The target is a STAS domain-containing protein from Paracoccus, and the sequence used here may cover just one domain of it. The binding site spans helices, strands and loops, and presents both charged and hydrophobic side chains.

Target sequence: MHALPLPETFDRKAVSAFARTLLDHRGADAVLDASGVARMGTLAVELLIAARKQWQADGKTLSIRDASDPFLTTIQAVGASVQLLQTGGPA

The binder was an antibody Fv, made of heavy chain (HC) and light chain (LC) variable domains.

Starting design: VH: QVQLVQSGAEVKKPGASVKVSCKASGYTFTDSDIHWVRQAPGQGLEWMGRIRVKIDKIKYAPRLQDRVTMTRDTSTSTVYMELSSLRSEDTAVYYCARELVSHPYGMDVWGQGTTVTVSS VL: DVVMTQSPLSLPVTLGQPASISCKSSQSLDNLFVIDQLNWFQQRPGQSPRRLIYKVSDRDSGVPDRFSGSGSGTDFTLKISRVEAEDVGVYYCMQSLQIPRTFGQGTRLEIK

Predicted starting complex, target first:
Amino acid sequence: MHALPLPETFDRKAVSAFARTLLDHRGADAVLDASGVARMGTLAVELLIAARKQWQADGKTLSIRDASDPFLTTIQAVGASVQLLQTGGPA
Amino acid sequence: QVQLVQSGAEVKKPGASVKVSCKASGYTFTDSDIHWVRQAPGQGLEWMGRIRVKIDKIKYAPRLQDRVTMTRDTSTSTVYMELSSLRSEDTAVYYCARELVSHPYGMDVWGQGTTVTVSS
Amino acid sequence: DVVMTQSPLSLPVTLGQPASISCKSSQSLDNLFVIDQLNWFQQRPGQSPRRLIYKVSDRDSGVPDRFSGSGSGTDFTLKISRVEAEDVGVYYCMQSLQIPRTFGQGTRLEIK
């Protein structure tokens, strides 16, 4: 099993390209390497949520490791926003 | 049996370099990251970096990145850590430790440690 | 970087009594994609560290069941139900969520 690196600049163009990379790796457990992420937007988070749901539906695991500070900051901000819209509390 | 066996103790003068080896056995070497962690006398653990063995991809601790080099030799299942421009505060026990890429839940196997003493 | 803070730093315990070690992280170790990225290590005098617990609460192979881990988010605890003489050493928590890996300062457990 190999870790797939996330794009350094995880913008709209990189989201489209990485979505194709993810499709090529469906059918097996996957590990994503987040150590190189310098910038990411909410489209990247949406892609990763969709990918995790797809891997779960496939009966496989998708995990993310070695998170950079920009990755964690973005993920935490998006998680808090989703929680507030649903119940007004954190997850 | 999974093992990491490190090279022997070193005594160095300030300004010198040291290269510590870590030989892996009992598992598929390329399935792992090898981390380096050091411990100064009476102190806690300090992470120095890791090498992803299969693809030779390295991350260094920012504080050390100008002085540390990690390499690996897959033919001998060995990782090397070289620390240059040694100072007295580099006196420590240096450990290599395995983390499986498929089980990314911390370092499960540790080497025996290599004592490096830096003194004038 | 995620800062890991342990308490107490020194823990004298009577043989057969329980012990409890706290570890707090500067950021949640739980997120949308990954949870339970907290590990505990034991270092006996003169020895290399040994992983005791991973994923907050899973004991490593050969670890006695008197050791247990718990917690979530930013607050984690290692408990020893009945301390034995062989438990003397220093205990470290470590986060495995991000690079760089970071350790707590260590808790030195001694028999008084």

Numbering runs sequentially along each chain shown. All structures and binding outcomes described here were computed, and none was measured in a laboratory. Each design made one change to the baseline, meaning the best design up to that point.

LC L32M, in CDR-L1, left predicted binding about the same. Leucine rested against target G79, whereas methionine lay against target I49 and V78, and both made a backbone hydrogen bond to target R52. One hydrophobic contact seems to have been traded for another of similar value, and leucine stayed.

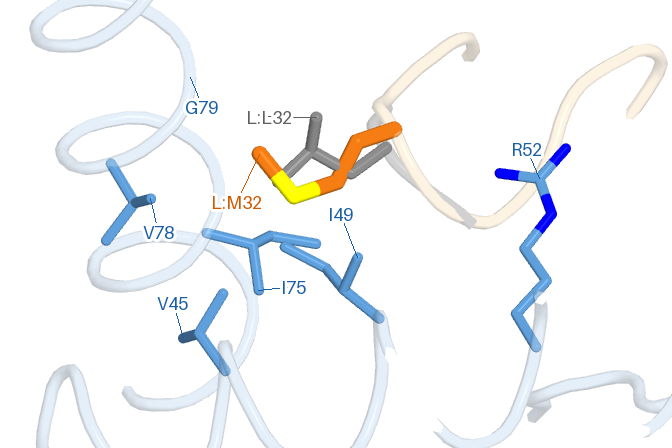
LC L32M near target I49, R52, V78 and G79, with the old side chain in gray, the new one in orange and target residues in blue. The close-ups each come from a single predicted structure, whose polar contacts are dashed; the text follows the consensus of the predictions, so the two can differ.

LC I99K, in CDR-L3, was a poorer predicted binder. Isoleucine had packed against target D66. Lysine might seem a natural partner for that aspartate, but the variant could not be placed reliably on the target, so its contacts offer no explanation.

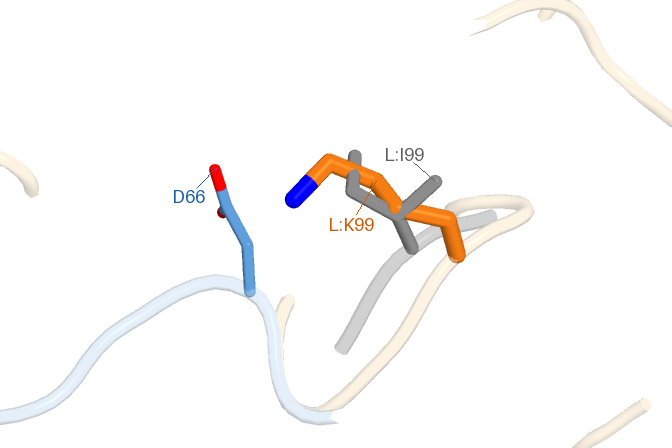
LC I99K beside target D66, overlaid on the baseline's pose.

Next door, LC Q98L also brought a predicted loss. Glutamine had touched target A67 and L72 while hydrogen bonding to target D69. The variant's binding geometry was uncertain, but a leucine side chain cannot make that bond, which is a plausible cause.

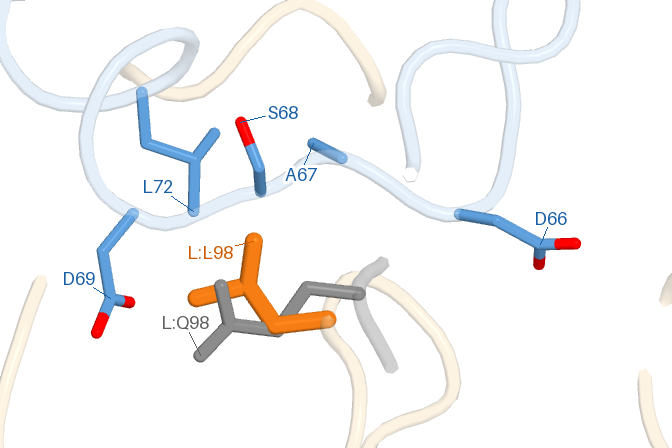
LC Q98L overlaid on the baseline's pose, near target A67, D69 and L72.

HC L100I, in CDR-H3, made no appreciable difference to predicted binding. Both side chains only grazed target R65. New contacts appeared elsewhere, between HC R52 and target A3 and between LC F33 and target F71, but the baseline was unchanged.

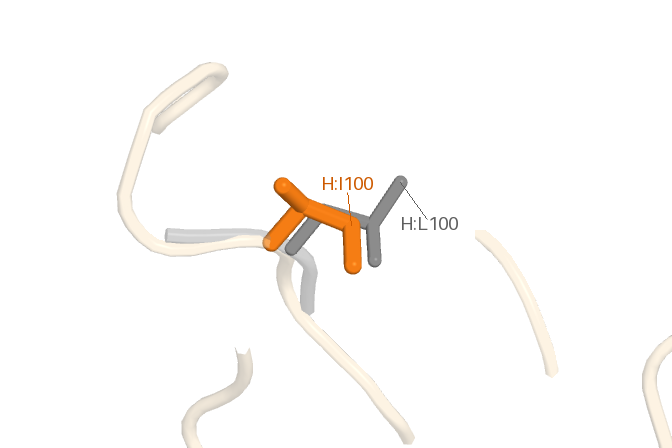
HC L100I, with no target residue close enough to be drawn.

LC L97D was predicted to destabilize the complex severely. This CDR-L3 leucine had leaned on target L72, with its backbone hydrogen bonded to that of target A67. No dependable arrangement emerged for the variant. Aspartate probably gave up the hydrophobic packing while placing a charge where shedding water would be costly.

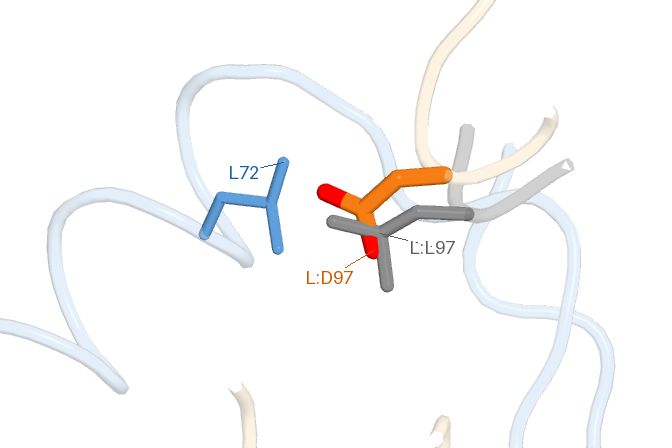
LC L97D beside target L72, overlaid on the baseline's pose.

HC S102M, in CDR-H3, was a better predicted binder and became the baseline. Serine had scarcely reached target M1, but methionine spread across target M1, D29, A30 and V31. Its long, flexible, nonpolar side chain apparently covered a surface that serine was too short to use. LC F33 also picked up a contact with target F71.

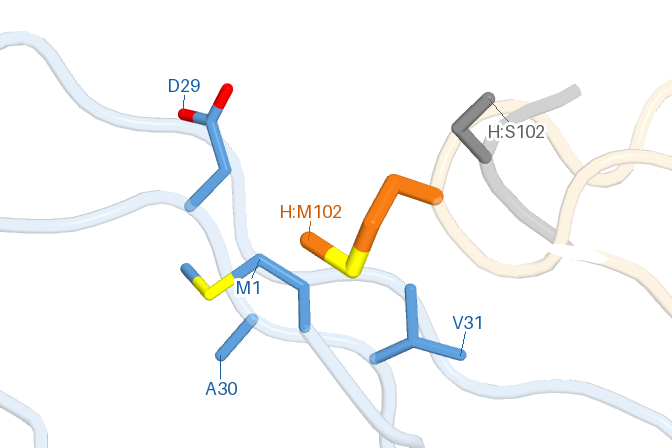
HC S102M with target M1, D29, A30 and V31.

LC Q98W was predicted to bind far worse. In the baseline, glutamine hydrogen bonded to target D69 and the backbone of target A67. The variant had no trustworthy pose, though a bulky, rigid indole would be unlikely to reproduce those bonds in the same space.

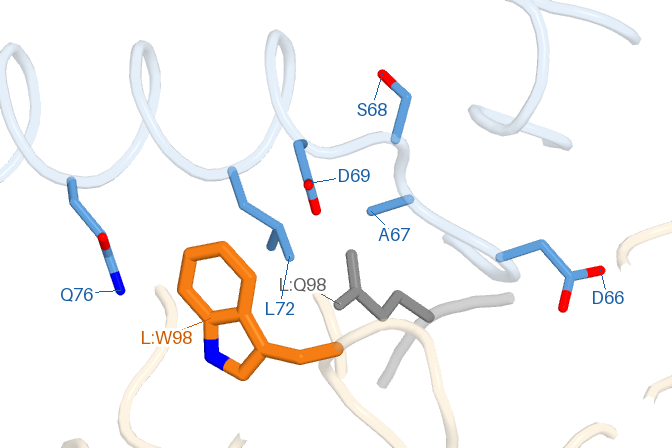
LC Q98W near target A67, D69, L72 and Q76.

LC N31H, in CDR-L1, produced a large predicted gain and was carried forward with HC S102M. Asparagine had touched only target I75, while histidine lay along the target helix at L72, I75 and Q76. A flat, polar ring plausibly suits this mix of hydrophobic and amide side chains. Elsewhere, HC P104 met target V31, and salt bridges were lost from HC R50 to target D33 and from HC R52 to target D66. HC D33 also no longer sat near the like charge of target D66.

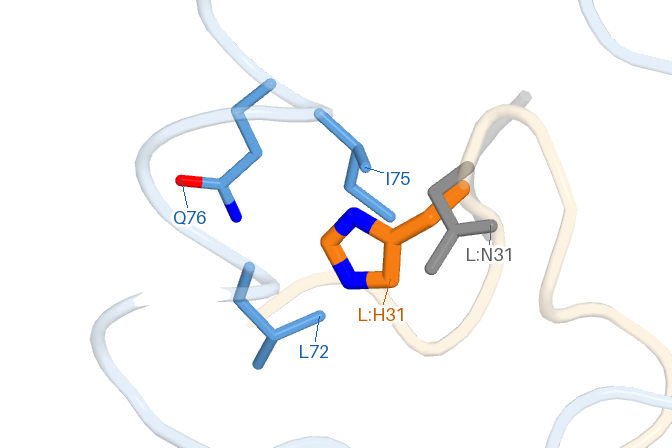
LC N31H with target L72, I75 and Q76.

With LC R101Y, in CDR-L3, predicted binding worsened. Arginine's salt bridge to target D66 gave way to hydrogen bonds from tyrosine to target R65 and D66. The neutral bonds apparently did not make up for the charge pair, so arginine was retained.

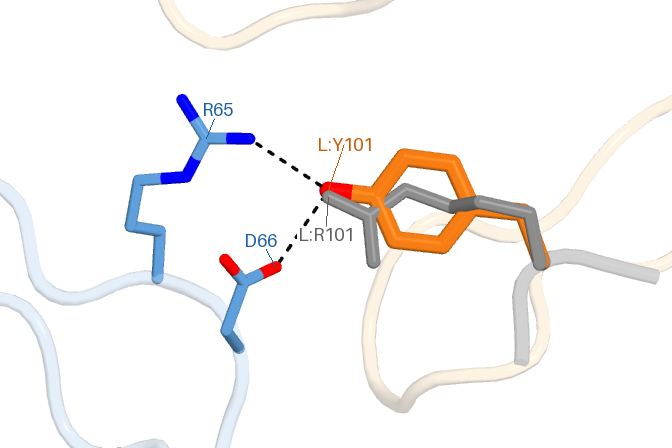
LC R101Y with target R65 and D66.

HC M102Q caused a large predicted loss. Glutamine kept the contact with target M1 but let go of target D29, A30 and V31, and a restored salt bridge between HC R50 and target D33 did not compensate. Since glutamine is about as long as methionine, this patch seems to need nonpolar character as well as reach.

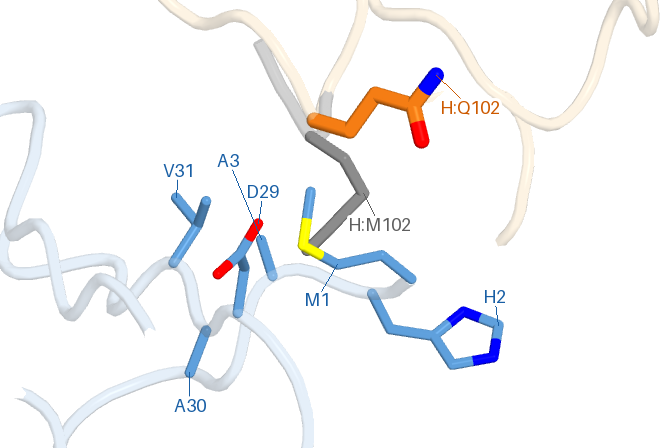
HC M102Q near target M1, D29, A30 and V31.

LC Q98M was a much poorer predicted binder. Methionine sat against target D69 and L72, but the hydrogen bonds to target D69 and the A67 backbone were gone. Together with the leucine and tryptophan results, this suggests that glutamine's amide matters more here than packing alone.

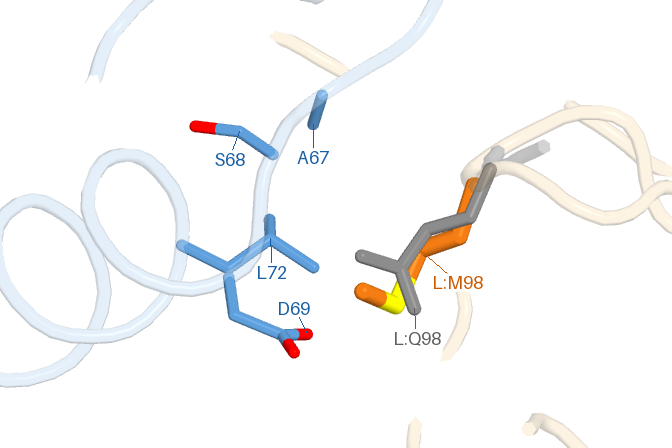
LC Q98M with target A67, S68, D69 and L72.

LC Q37D, in CDR-L1, was predicted to destabilize the complex greatly. Glutamine had rested on target R65, and aspartate formed a salt bridge with it, so the contacts do not explain the loss. One possibility is that this arginine, already paired with HC D33 and HC E99, could not repay the cost of burying another acid.

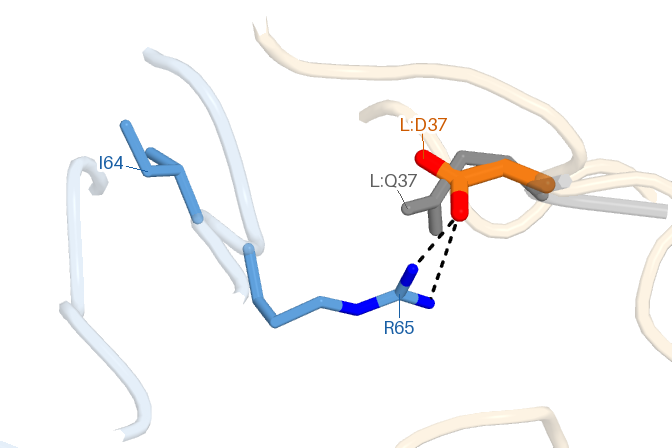
LC Q37D with target I64 and R65.

LC V34M, also in CDR-L1, was predicted to be roughly neutral and was not kept. Valine touched target I64, and methionine extended that footprint to target R65, A67 and F71. A wider footprint alone did not improve the prediction.

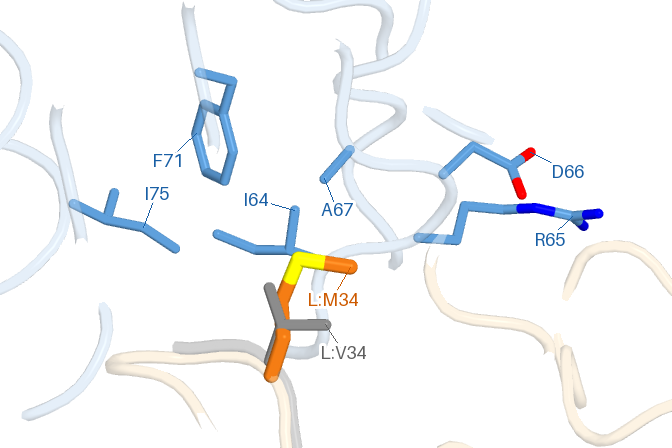
LC V34M near target I64, R65, A67 and F71.

HC M102Y was predicted to bind much worse than the baseline. Like glutamine, tyrosine held on to target M1 and lost the rest of methionine's patch, although HC R52 regained its salt bridge with target D66. The stiff ring probably could not follow the surface as a flexible chain did.

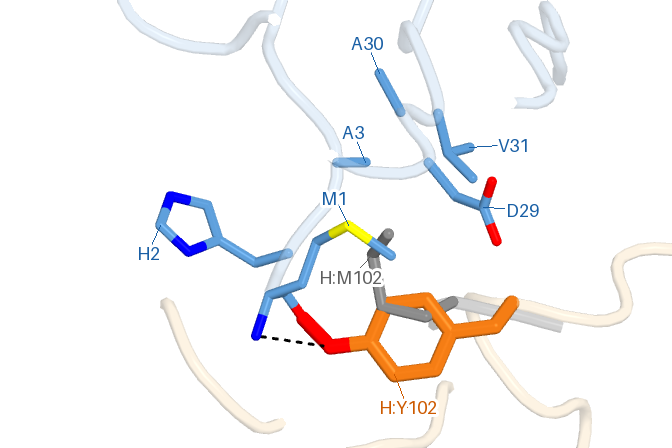
HC M102Y near target M1, D29, A30 and V31.

LC L97P led to a steep predicted loss, with no well-defined binding mode. Leucine had supplied both packing on target L72 and a backbone hydrogen bond with target A67. Proline lacks a backbone NH and constrains the loop, so it may have disrupted that bond. Like aspartate, it also lacks leucine's hydrophobic reach.

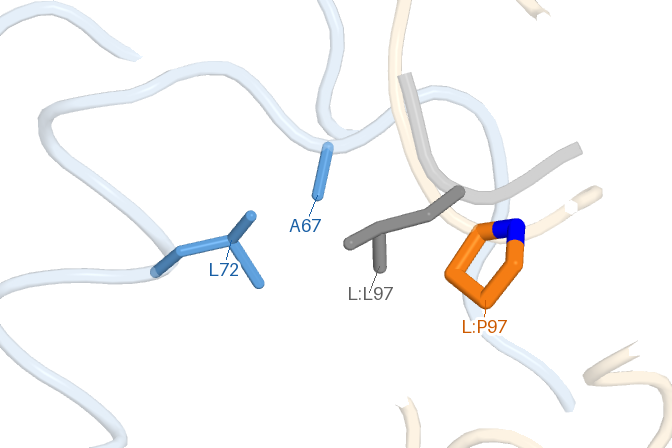
LC L97P with target A67 and L72.

LC I35T, in CDR-L1, was predicted to stabilize the complex and joined the baseline. Neither residue made a lasting contact with the target, so the effect was presumably indirect. HC V101 gained a backbone hydrogen bond to target R65, and HC R52 recovered its salt bridge to target D66. Against that, HC P104 left target V31, and HC D33 came near the like charge of target D66. The contacts do not reveal how threonine brought this about.

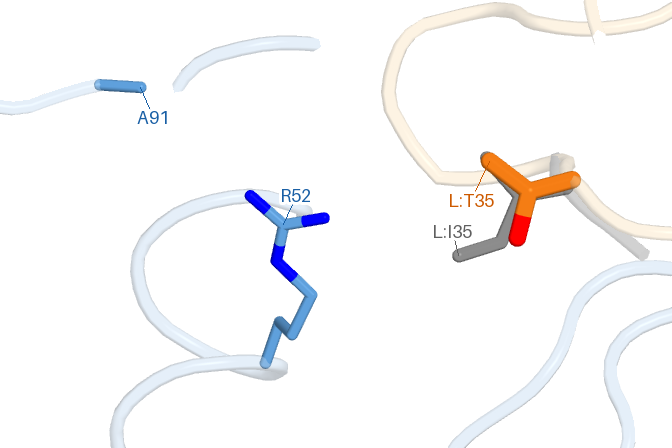
LC I35T with target R52 and A91.

LC Q37N left predicted binding essentially level and was not adopted. In this baseline glutamine had no persistent target contact, whereas asparagine hydrogen bonded to target R65. New hydrogen bonds also linked the HC P104 backbone to target R65 and HC Y105 to target S63, but HC D33 lost its salt bridge to target R65. These shifts may have cancelled out.

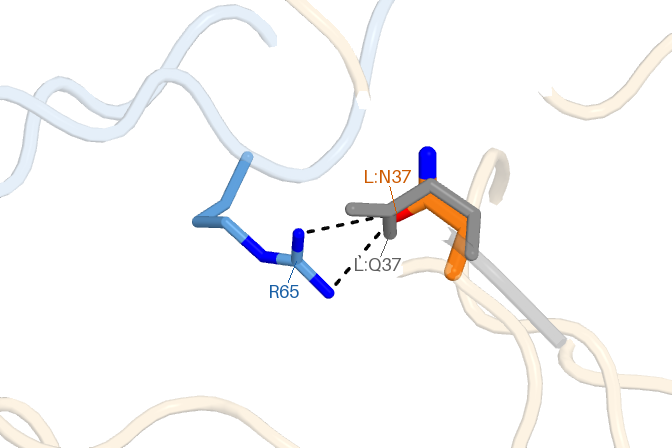
LC Q37N beside target R65.

The best design overall was HC S102M + LC N31H + LC I35T. It was a far better predicted binder than the starting design, and its interface was modelled with confidence.

Final design: VH: QVQLVQSGAEVKKPGASVKVSCKASGYTFTDSDIHWVRQAPGQGLEWMGRIRVKIDKIKYAPRLQDRVTMTRDTSTSTVYMELSSLRSEDTAVYYCARELVMHPYGMDVWGQGTTVTVSS VL: DVVMTQSPLSLPVTLGQPASISCKSSQSLDHLFVTDQLNWFQQRPGQSPRRLIYKVSDRDSGVPDRFSGSGSGTDFTLKISRVEAEDVGVYYCMQSLQIPRTFGQGTRLEIK

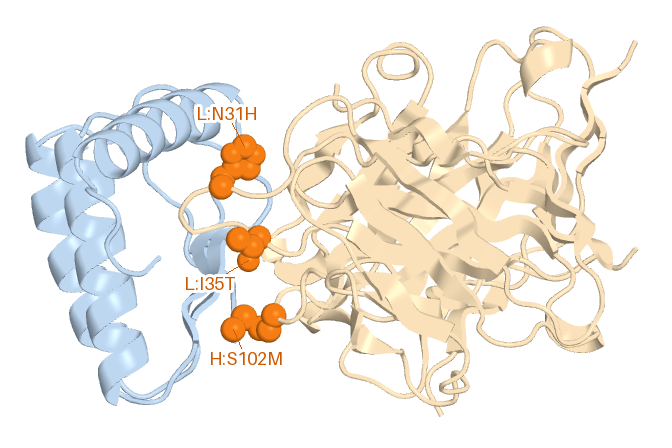
The whole final complex, with the target in pale blue, the binder in pale orange and the side chains that differ from the start as orange spheres.

The predictions favor a binder that meets target R65 and D66 with complementary charges. HC D33 and HC E99 paired with the arginine, while HC R50, HC R52 and LC R101 paired with the aspartate, though only LC R101 was varied. Beside them, the models prefer leucine at LC 97 for its packing and backbone bond, glutamine at LC 98 for its hydrogen bonds to target A67 and D69, and isoleucine over lysine at LC 99.

Around that center, they favor a flexible, nonpolar methionine at HC 102 for the patch at target M1, A30 and V31, and a histidine at LC 31 against target L72, I75 and Q76. LC F33, which was never varied, set an aromatic ring among target V45, L48, I49, I64 and I75. Threonine is preferred to isoleucine at LC 35 despite making no steady contact, while LC 32, LC 34 and HC 100 each tolerated the hydrophobic swap tried.

The predictions argue against aspartate or proline at LC 97, hydrophobic replacements at LC 98, glutamine or tyrosine at HC 102, and trading the charge at LC 101 for tyrosine. They also caution against adding a charge simply because an opposite one lies nearby: at LC 37, either neutral amide was acceptable, but aspartate was a large predicted loss even with its salt bridge formed.